How does a binder get a grip on a surface where oily side chains lie right beside charged ones? That was the problem posed by this site on an ABC transporter-related protein from Cytophagales. Covering its phenylalanines and leucines meant approaching acidic and basic groups that are costly to strip of water.

Here is the target sequence: MVLEINELTQRYGEREILSIPSFAIEKGIYWVQGENGAGKSTLFRTLAGMLPFEGSVRIDNQYDLKKDPVEYRLRLNLGEAEPLYPSFLTPADLIGFVAEAQRATREQCDTLIEAFGINYLQNPFGSCSSGMVKKVSLLLAFLGNPSIIILDEPLITIDREAREVLFGLIKEHHRNGVTFLLSSHQLFEQEGLHVSQSFRLKDKTLIATDLL

And here is the starting binder, a nanobody: QVQLVESGGGLVQPGGSLRLSCVASGFTFPPGLIIIWGWFRQAPGKEREGLSRINNGKIPFTSYSDSVKGRFTISRDNAKNTVYLQMNSLKPEDTAVYYCARYEWNPDTRPERYYWGQGTQVTVSS

A model of the two together, with the target as the first chain:
């Protein structure tokens, strides 16, 4: 199993947002659907170690998020739907930090910077458009050597060129054994991605579904 | 709880050099913070001017204002929680109170924190 969730409960105050008794996947490309407000962002941030939770989450049959947080977080990257970074920071600051945390090489950083056309490394995020910020967020998701990459609404706000770069990276990394969890309003199969299974976040849990 | 203390200011003749240091002390934070150091200055009757910045990465990213580029060099020692400003080819126009600043951001919990030093006087005069 590349990802295993057992008895996961996540709350905001007294309000239960997630209640996932059991969920497990092997290597593949997975589509995660759900209505706005169903808790997809909460689920993904919880899996990325950004939110507290009860229960357990494990990667590669070995690394538990609570017991092995450093090894776990090296293996899971998240590209958020609406990335929000402090206006004072620059893409260079953030890429440099994440690259160190994920043990990415300078060559990997430079390749991704060039591929996404990020020529604004020194511009504070406060002077960047949402599309410029989104491209940086997508770049960060590919740093290091993760087992799992989660992309939440990766297609919003980016142009056609960045979209083609993204799909090329997804195909290449999946071919090399990376598992993807993708959330989008539209199906990715038109872009040549072969989705292994679809899931829907409903009633605080994940349910296997058929592709549309 | 974090305090920044500058040192190394003083009186110097035009063309001279000074090295400023700024040490952060107090409770140290867990790993996973983005830390940005900055040097600023304020001359009498003028607004505070940003001079240089450096991040805490293993491979540092630095930037400089046009007024000091080529003459000033920022560096840091992460193990000592210290940032430095090497100032060469000093001019009378460099006379000001110099401040260090430290910015901290936790990407997981997202609080921002800003700390400022008390300042150290640099006077460039014949």
């Amino acid at each position: 199993m590349v990802l295993e969730i057992n008895e996961l409960t996540q709350r905001y105050g007294e309000r239960e947002i997630l209640s996932i008794p059991s969920f497990a996947i092997e290597k593949g490309i997975y589509w995660v659907q759900g209505e706005n407000g169903a808790g997809k962002s909460t689920l993904f941030r919880t899996l990325a170690g950004m939110l507290p939770f009860e229960g357990s989450v494990r990667i590669d049959n070995q690394y538990d998020l609570k017991k092995d947080p450093v090894e776990y977080r090296l293996r899971l990257n998240l590209g958020e739907a609406e990335p929000l970074y402090p206006s004072f920071l620059t893409p260079a600051d953030l890429i440099g930090f994440v690259a160190e945390a994920q043990r990415a090489t300078r060559e990997q950083c430079d390749t991704l910077i060039e591929a996404f056309g990020i020529n604004y490394l020194q511009n504070p995020f406060g002077s960047c458009s949402s599309g410029m910020v989104k491209k940086v967020s997508l770049l960060l998701a590919f740093l290091g050597n993760p087992s799992i990459i989660i992309l939440d609404e990766p297609l919003i706000t980016i142009d056609r060129e960045a979209r083609e770069v993204l799909f090329g990276l997804i195909k290449e990394h999946h071919r090399n054994g990376v598992t993807f969890l993708l959330s989008s309003h539209q199906l990715f199969e038109q872009e040549g991605l072969h989705v292994s299974q679809s899931f829907r976040l409903k009633d605080k849990t994940l349910i296997a579904t058929d592709l549309l | 709880q974090v305090q920044l203390v500058e040192s190394g200011g003083g009186l110097v003749q035009p063309g001279g050099s000074l090295r400023l240091s700024c040490v952060a002390s107090g409770f140290t934070f867990p790993p996973g913070l983005i830390i940005i150091w900055g040097w600023f200055r304020q001359a009498p009757g003028k607004e505070r001017e940003g001079l240089s910045r450096i991040n805490n990465g293993k491979i540092p990213f630095t930037s400089y204002s046009d007024s000091v580029k080529g003459r000033f060099t920022i560096s840091r020692d992460n193990a000592k929680n210290t940032v430095y400003l090497q100032m060469n080819s000093l001019k009378p126009e460099d006379t000001a109170v110099y401040y260090c600043a430290r910015y901290e951001w936790n990407p997981d919990t997202r609080p921002e924190r800003y700390y400022w030093g008390q300042g150290t006087q640099v006077t460039v005069s014949s």

Every structure and binding outcome we will discuss was computed rather than measured. Residues are numbered sequentially along each chain, not by an antibody scheme. Each round changed the baseline, meaning the best design up to that point.

## Round 1: position 53

We begin with R53→Q in CDR2, which was predicted to bind far worse. The binder's arginine had formed a salt bridge with target D93, and with glutamine the model could not settle on a binding pose. That suggested the charge pair helped to anchor the nanobody. R53 stayed.

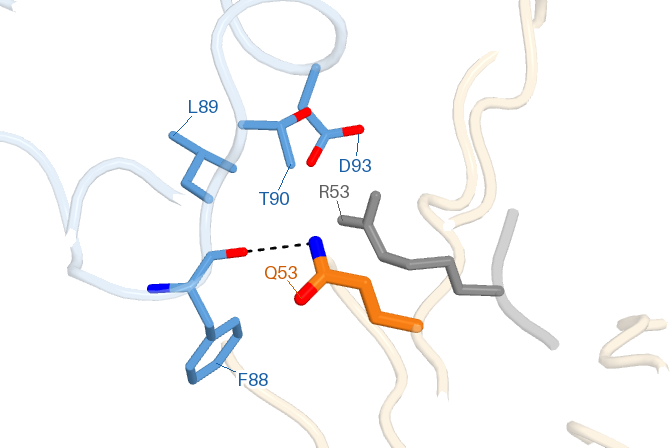
R53→Q near target F88, L89, T90 and D93, with the old side chain in gray, the new one in orange and target residues in blue. Each close-up shows one of several predicted models, with close polar atoms joined by dashes; the description keeps to bonds found in a majority of the models.

## Round 2: positions 61 and 110

F61→L + R110→D scored below the baseline and was dropped. In CDR2, leucine still touched target A92 but lost the phenylalanine's reach to Q122. In CDR3, aspartate relieved a like-charge encounter with target R45, but gave up a salt bridge to target E80 and found no stable partner. Either change could have been responsible.

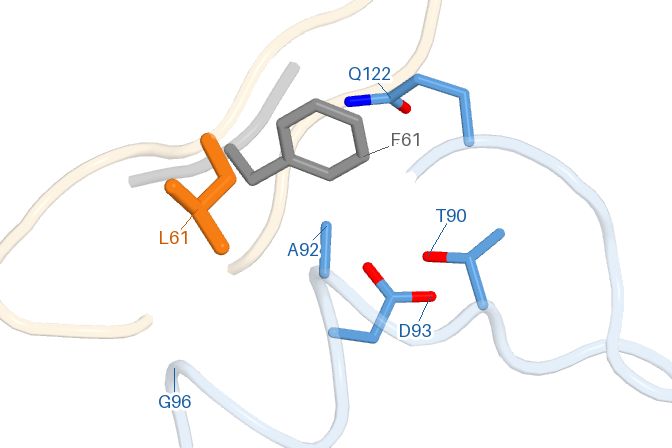
F61→L, shown with target T90, A92, D93, G96 and Q122.

## Round 3: position 36

With I36→L in CDR1, predicted binding was weaker. Both isomers lay against target F88 and L89, but leucine lost the contact with D93. Binder R53 gained packing and a backbone hydrogen bond with target F88, apparently without making up the difference. Perhaps this spot preferred a side chain branched close to the backbone. Isoleucine remained.

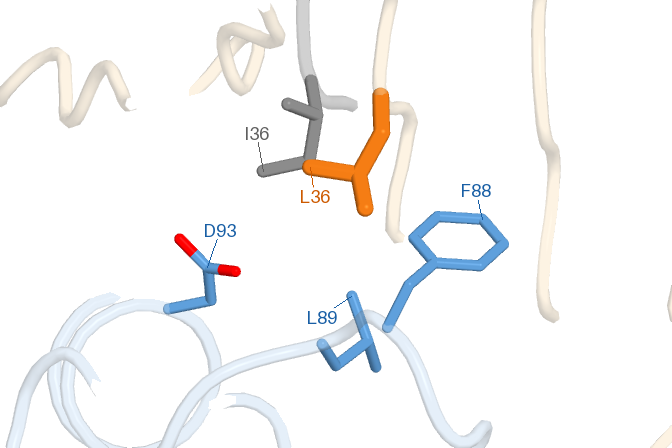
I36→L beside target F88, L89 and D93.

## Round 4: position 32

G32→S, also in CDR1, was predicted to diminish binding and was set aside. Glycine and serine both only grazed target F97, and binder R53 picked up a contact with target F88. The contacts did not explain this result.

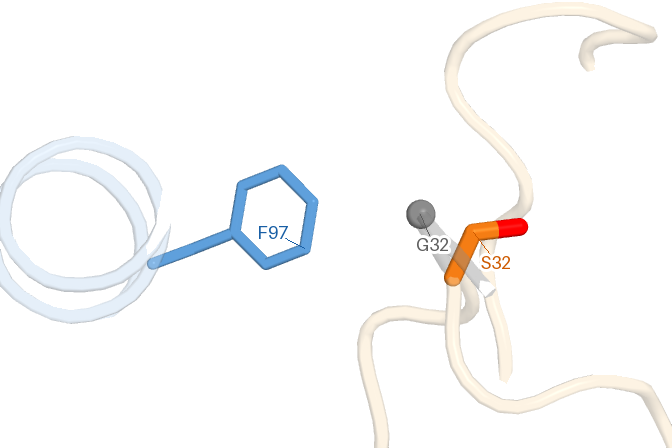
G32→S next to target F97.

## Round 5: position 53

R53→N left the nanobody far less likely to bind, by the model. As with glutamine, no reliable pose emerged. Both amides are neutral and shorter than arginine, so presumably neither could replace its salt bridge to target D93. The baseline stood.

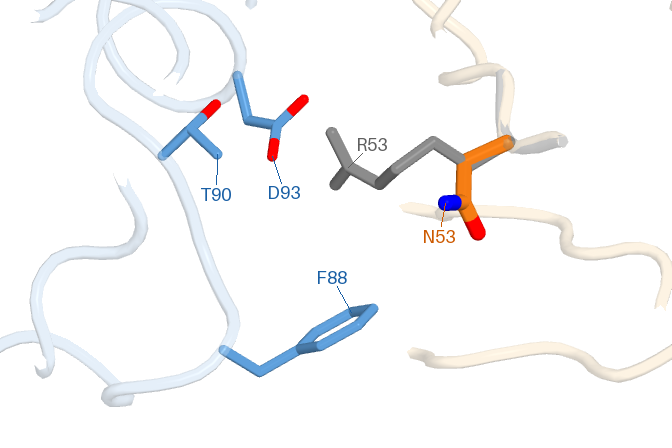
R53→N laid onto the earlier design's pose, with target F88, T90 and D93.

## Round 6: positions 55 and 58

The CDR2 pair N55→D + K58→Y scored far below the baseline. Binder N55 had sat at the edge of target D93, while K58 had rested on target E100 and made a backbone hydrogen bond to it. The variant could not be placed with confidence. Adding an acid and removing a base near two carboxylates plausibly caused repulsion, though the changes were not tested separately. Neither was kept.

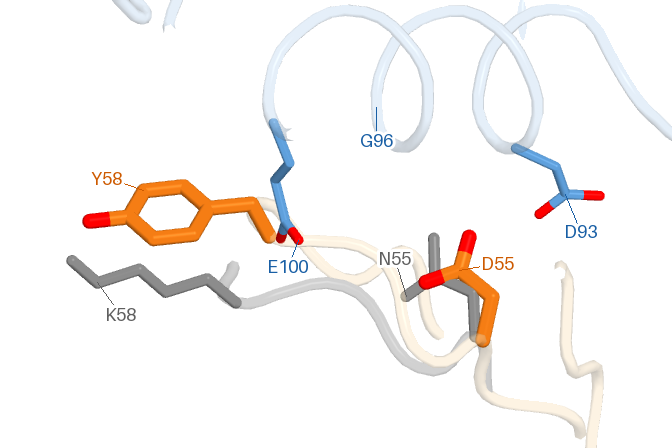
N55→D + K58→Y laid onto the earlier design's pose, with target D93, G96 and E100.

## Round 7: position 107

P107→Y in CDR3 was predicted to boost binding, and it became the baseline. Proline had touched only target F97, whereas tyrosine spread across L94, F97 and V98. The larger ring probably covered this hydrophobic helix face more fully. Binder R110 also gained a hydrogen bond to the backbone of target L84.

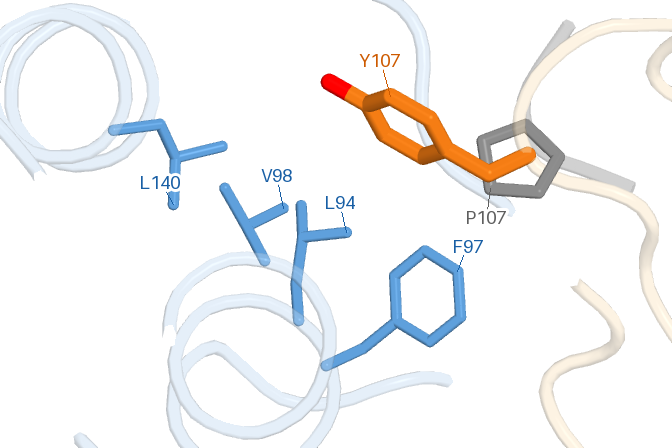
P107→Y among target L94, F97, V98 and L140.

## Round 8: position 110

Predicted binding weakened with R110→N. The salt bridge to target E80 and the hydrogen bond to target L84 both vanished, and asparagine made no lasting contact of its own. As with aspartate earlier, the likely shortfall was in reach and positive charge. Arginine was retained.

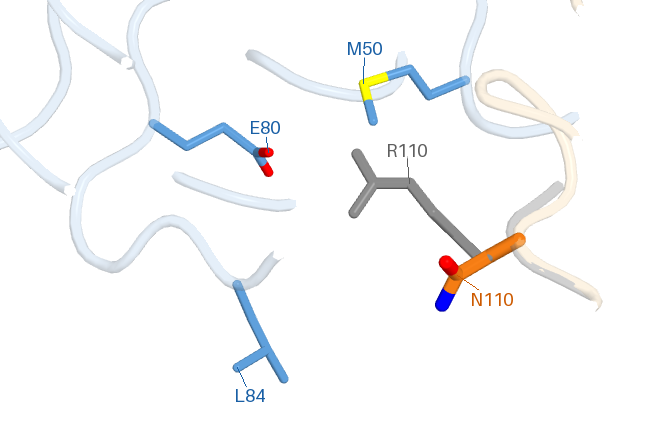
R110→N with target M50, E80 and L84.

## Round 9: position 114

Next came Y114→G in CDR3, which was predicted to bind far worse and was discarded. The tyrosine had only brushed target F88, yet the glycine variant had no dependable pose. So light a contact hardly explained that. Glycine may instead have loosened the loop.

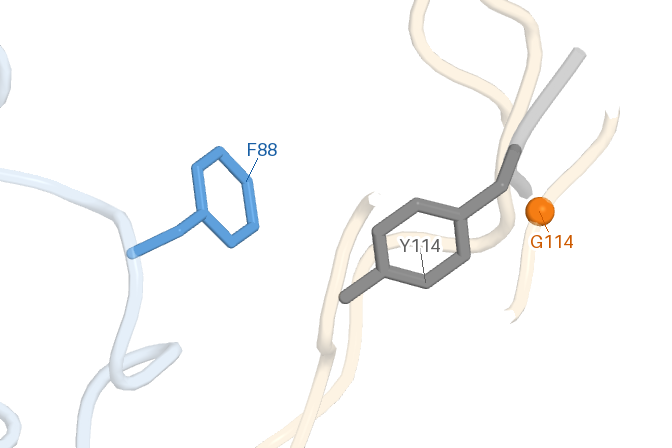
Y114→G beside target F88.

## Round 10: position 108

D108→Y scored above the baseline and was carried forward. This CDR3 change traded a salt bridge with target R73 for packing against the same residue, and binder Y107 gained a contact with target M50. An exposed salt bridge competes with water, so a ring lying against arginine may have been worth more here.

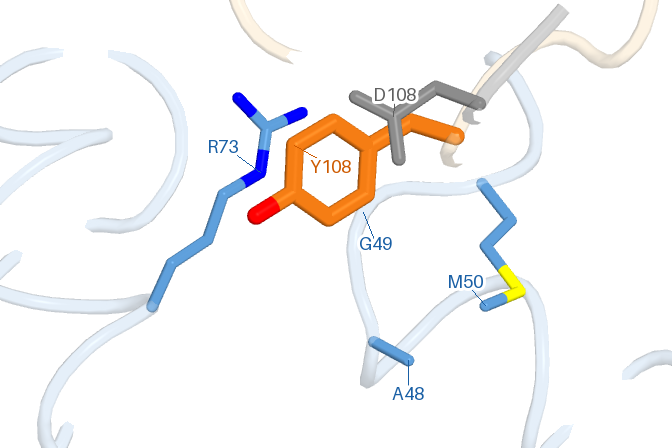
D108→Y near target A48, G49, M50 and R73.

## Round 11: positions 34 and 57

I34→V + G57→L made the design more likely to bind, by the model, and both changes entered the baseline. In CDR1, valine preserved the contact with target F97. In CDR2, where glycine had scarcely reached target E100, leucine settled against G96, F97 and E100. Binder W105 also picked up target L94. The leucine's added coverage was a tempting explanation, but no variant isolated it.

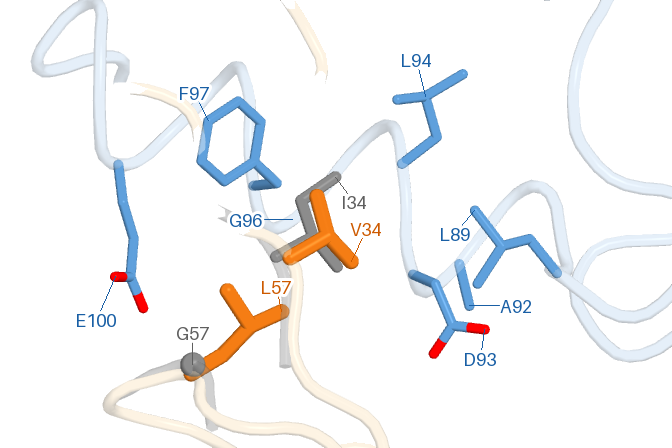
I34→V + G57→L with target L89, A92, D93, L94, G96, F97 and E100.

## Round 12: positions 103 and 108

Y103→G + Y108→H left predicted binding about the same, so the baseline held. Glycine gave up most of the packing on target P86 and F88, while histidine stayed against target R73. Elsewhere, binder Y107 lost target L94 and F97, but binder N55 and N56 met F97, and R53 hydrogen-bonded to the backbone of target F88. These gains and losses may have cancelled.

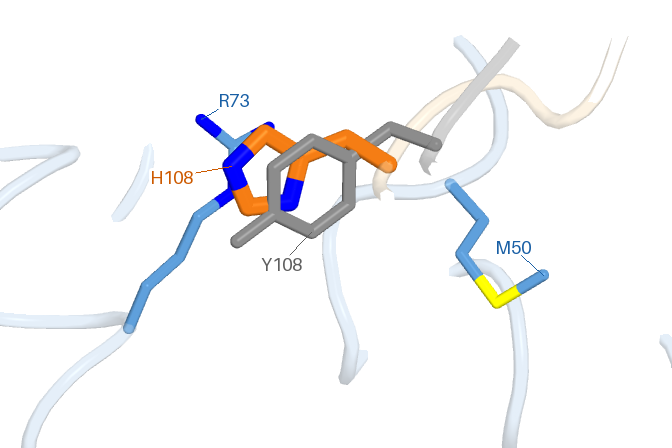
Y108→H beside target M50 and R73.

## Round 13: position 103

With Y103→F, predicted binding was stronger, and this became the baseline. The ring stayed on target F88 and lost its contact with P86, so extra packing was not the evident cause. One possibility was that removing the hydroxyl spared a polar group from sitting in oily surroundings.

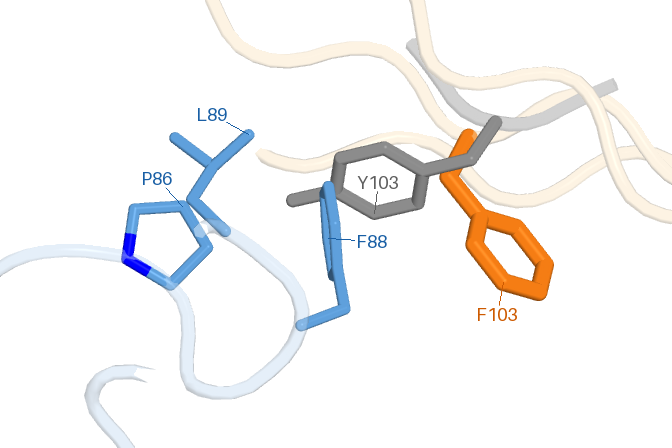
Y103→F near target P86, F88 and L89.

## Round 14: position 114

Y114→V scored about level with the baseline and was not adopted. By now the tyrosine lay against target F88, and valine let that contact go at no clear cost. Recall the glycine at this position: together, the two results suggested that having a side chain to support the loop mattered more than touching the target.

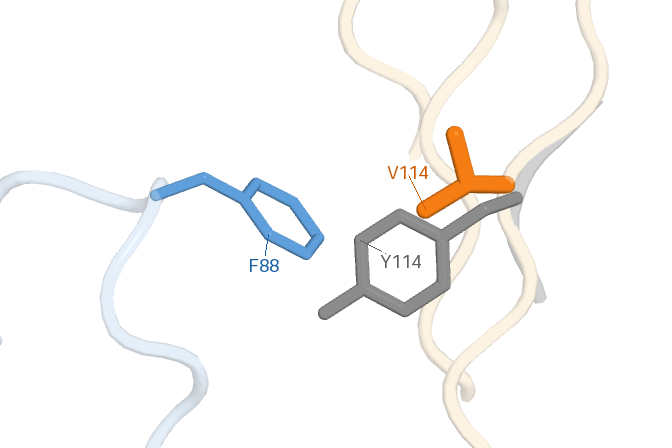
Y114→V next to target F88.

## Round 15: positions 36 and 61

I36→V + F61→Y made little difference to predicted binding, leaving the baseline in place. Valine held on to target F88 but lost L89, tyrosine met target A92 as phenylalanine had, and binder Y107 gained target M50. Valine shares isoleucine's branching, which might explain why it was tolerated when leucine was not, although the paired change could have masked a cost.

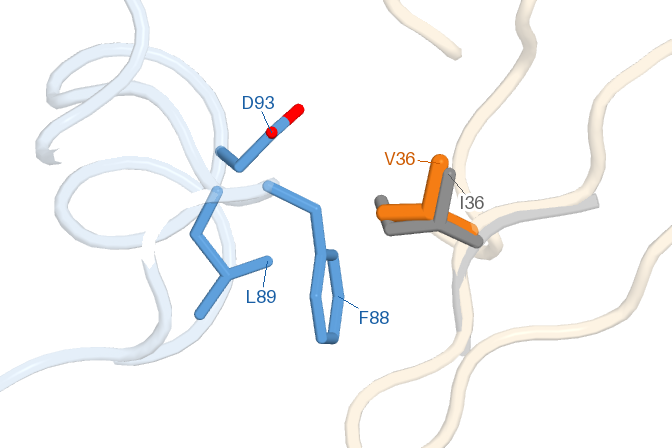
I36→V with target F88, L89 and D93.

## The design and its lessons

The best design overall came from round 13. It carried I34→V + G57→L + Y103→F + P107→Y + D108→Y and was predicted to bind far better than the start, with a confidently modelled interface.

Its sequence was: QVQLVESGGGLVQPGGSLRLSCVASGFTFPPGLVIIWGWFRQAPGKEREGLSRINNLKIPFTSYSDSVKGRFTISRDNAKNTVYLQMNSLKPEDTAVYYCARFEWNYYTRPERYYWGQGTQVTVSS

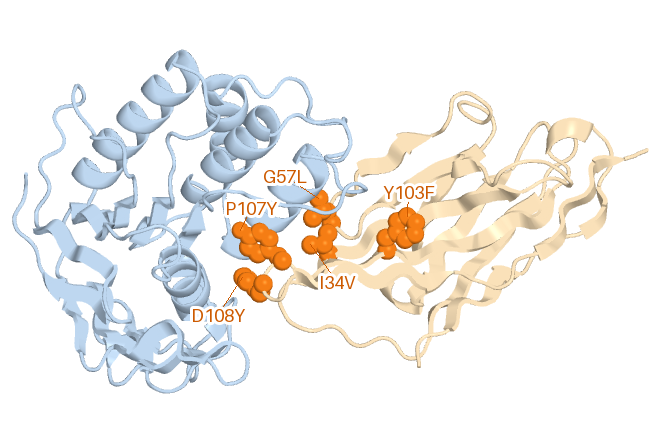
The whole final complex, with the target in pale blue, the binder in pale orange and side chains that differ from the start as orange spheres.

So what did this target want? The predictions favored two long, positive side chains on the binder: R53 paired with target D93, and R110 with target E80. Around them, they favored broad nonpolar coverage, with binder F103 on target F88, Y107 across target L94, F97 and V98, and Y108 against target R73. Binder V34 and L57, favored as a pair, both met target F97, while I36 covered target F88 and L89. Binder W105 also packed widely but was never varied.

The predictions argued against short neutral or acidic replacements for those arginines, leucine at 36, serine at 32 and glycine at 114. They also disfavored the paired change that made CDR2 more negative opposite target D93 and E100. The favored binder covered the oily patch while keeping positive partners for the acids beside it.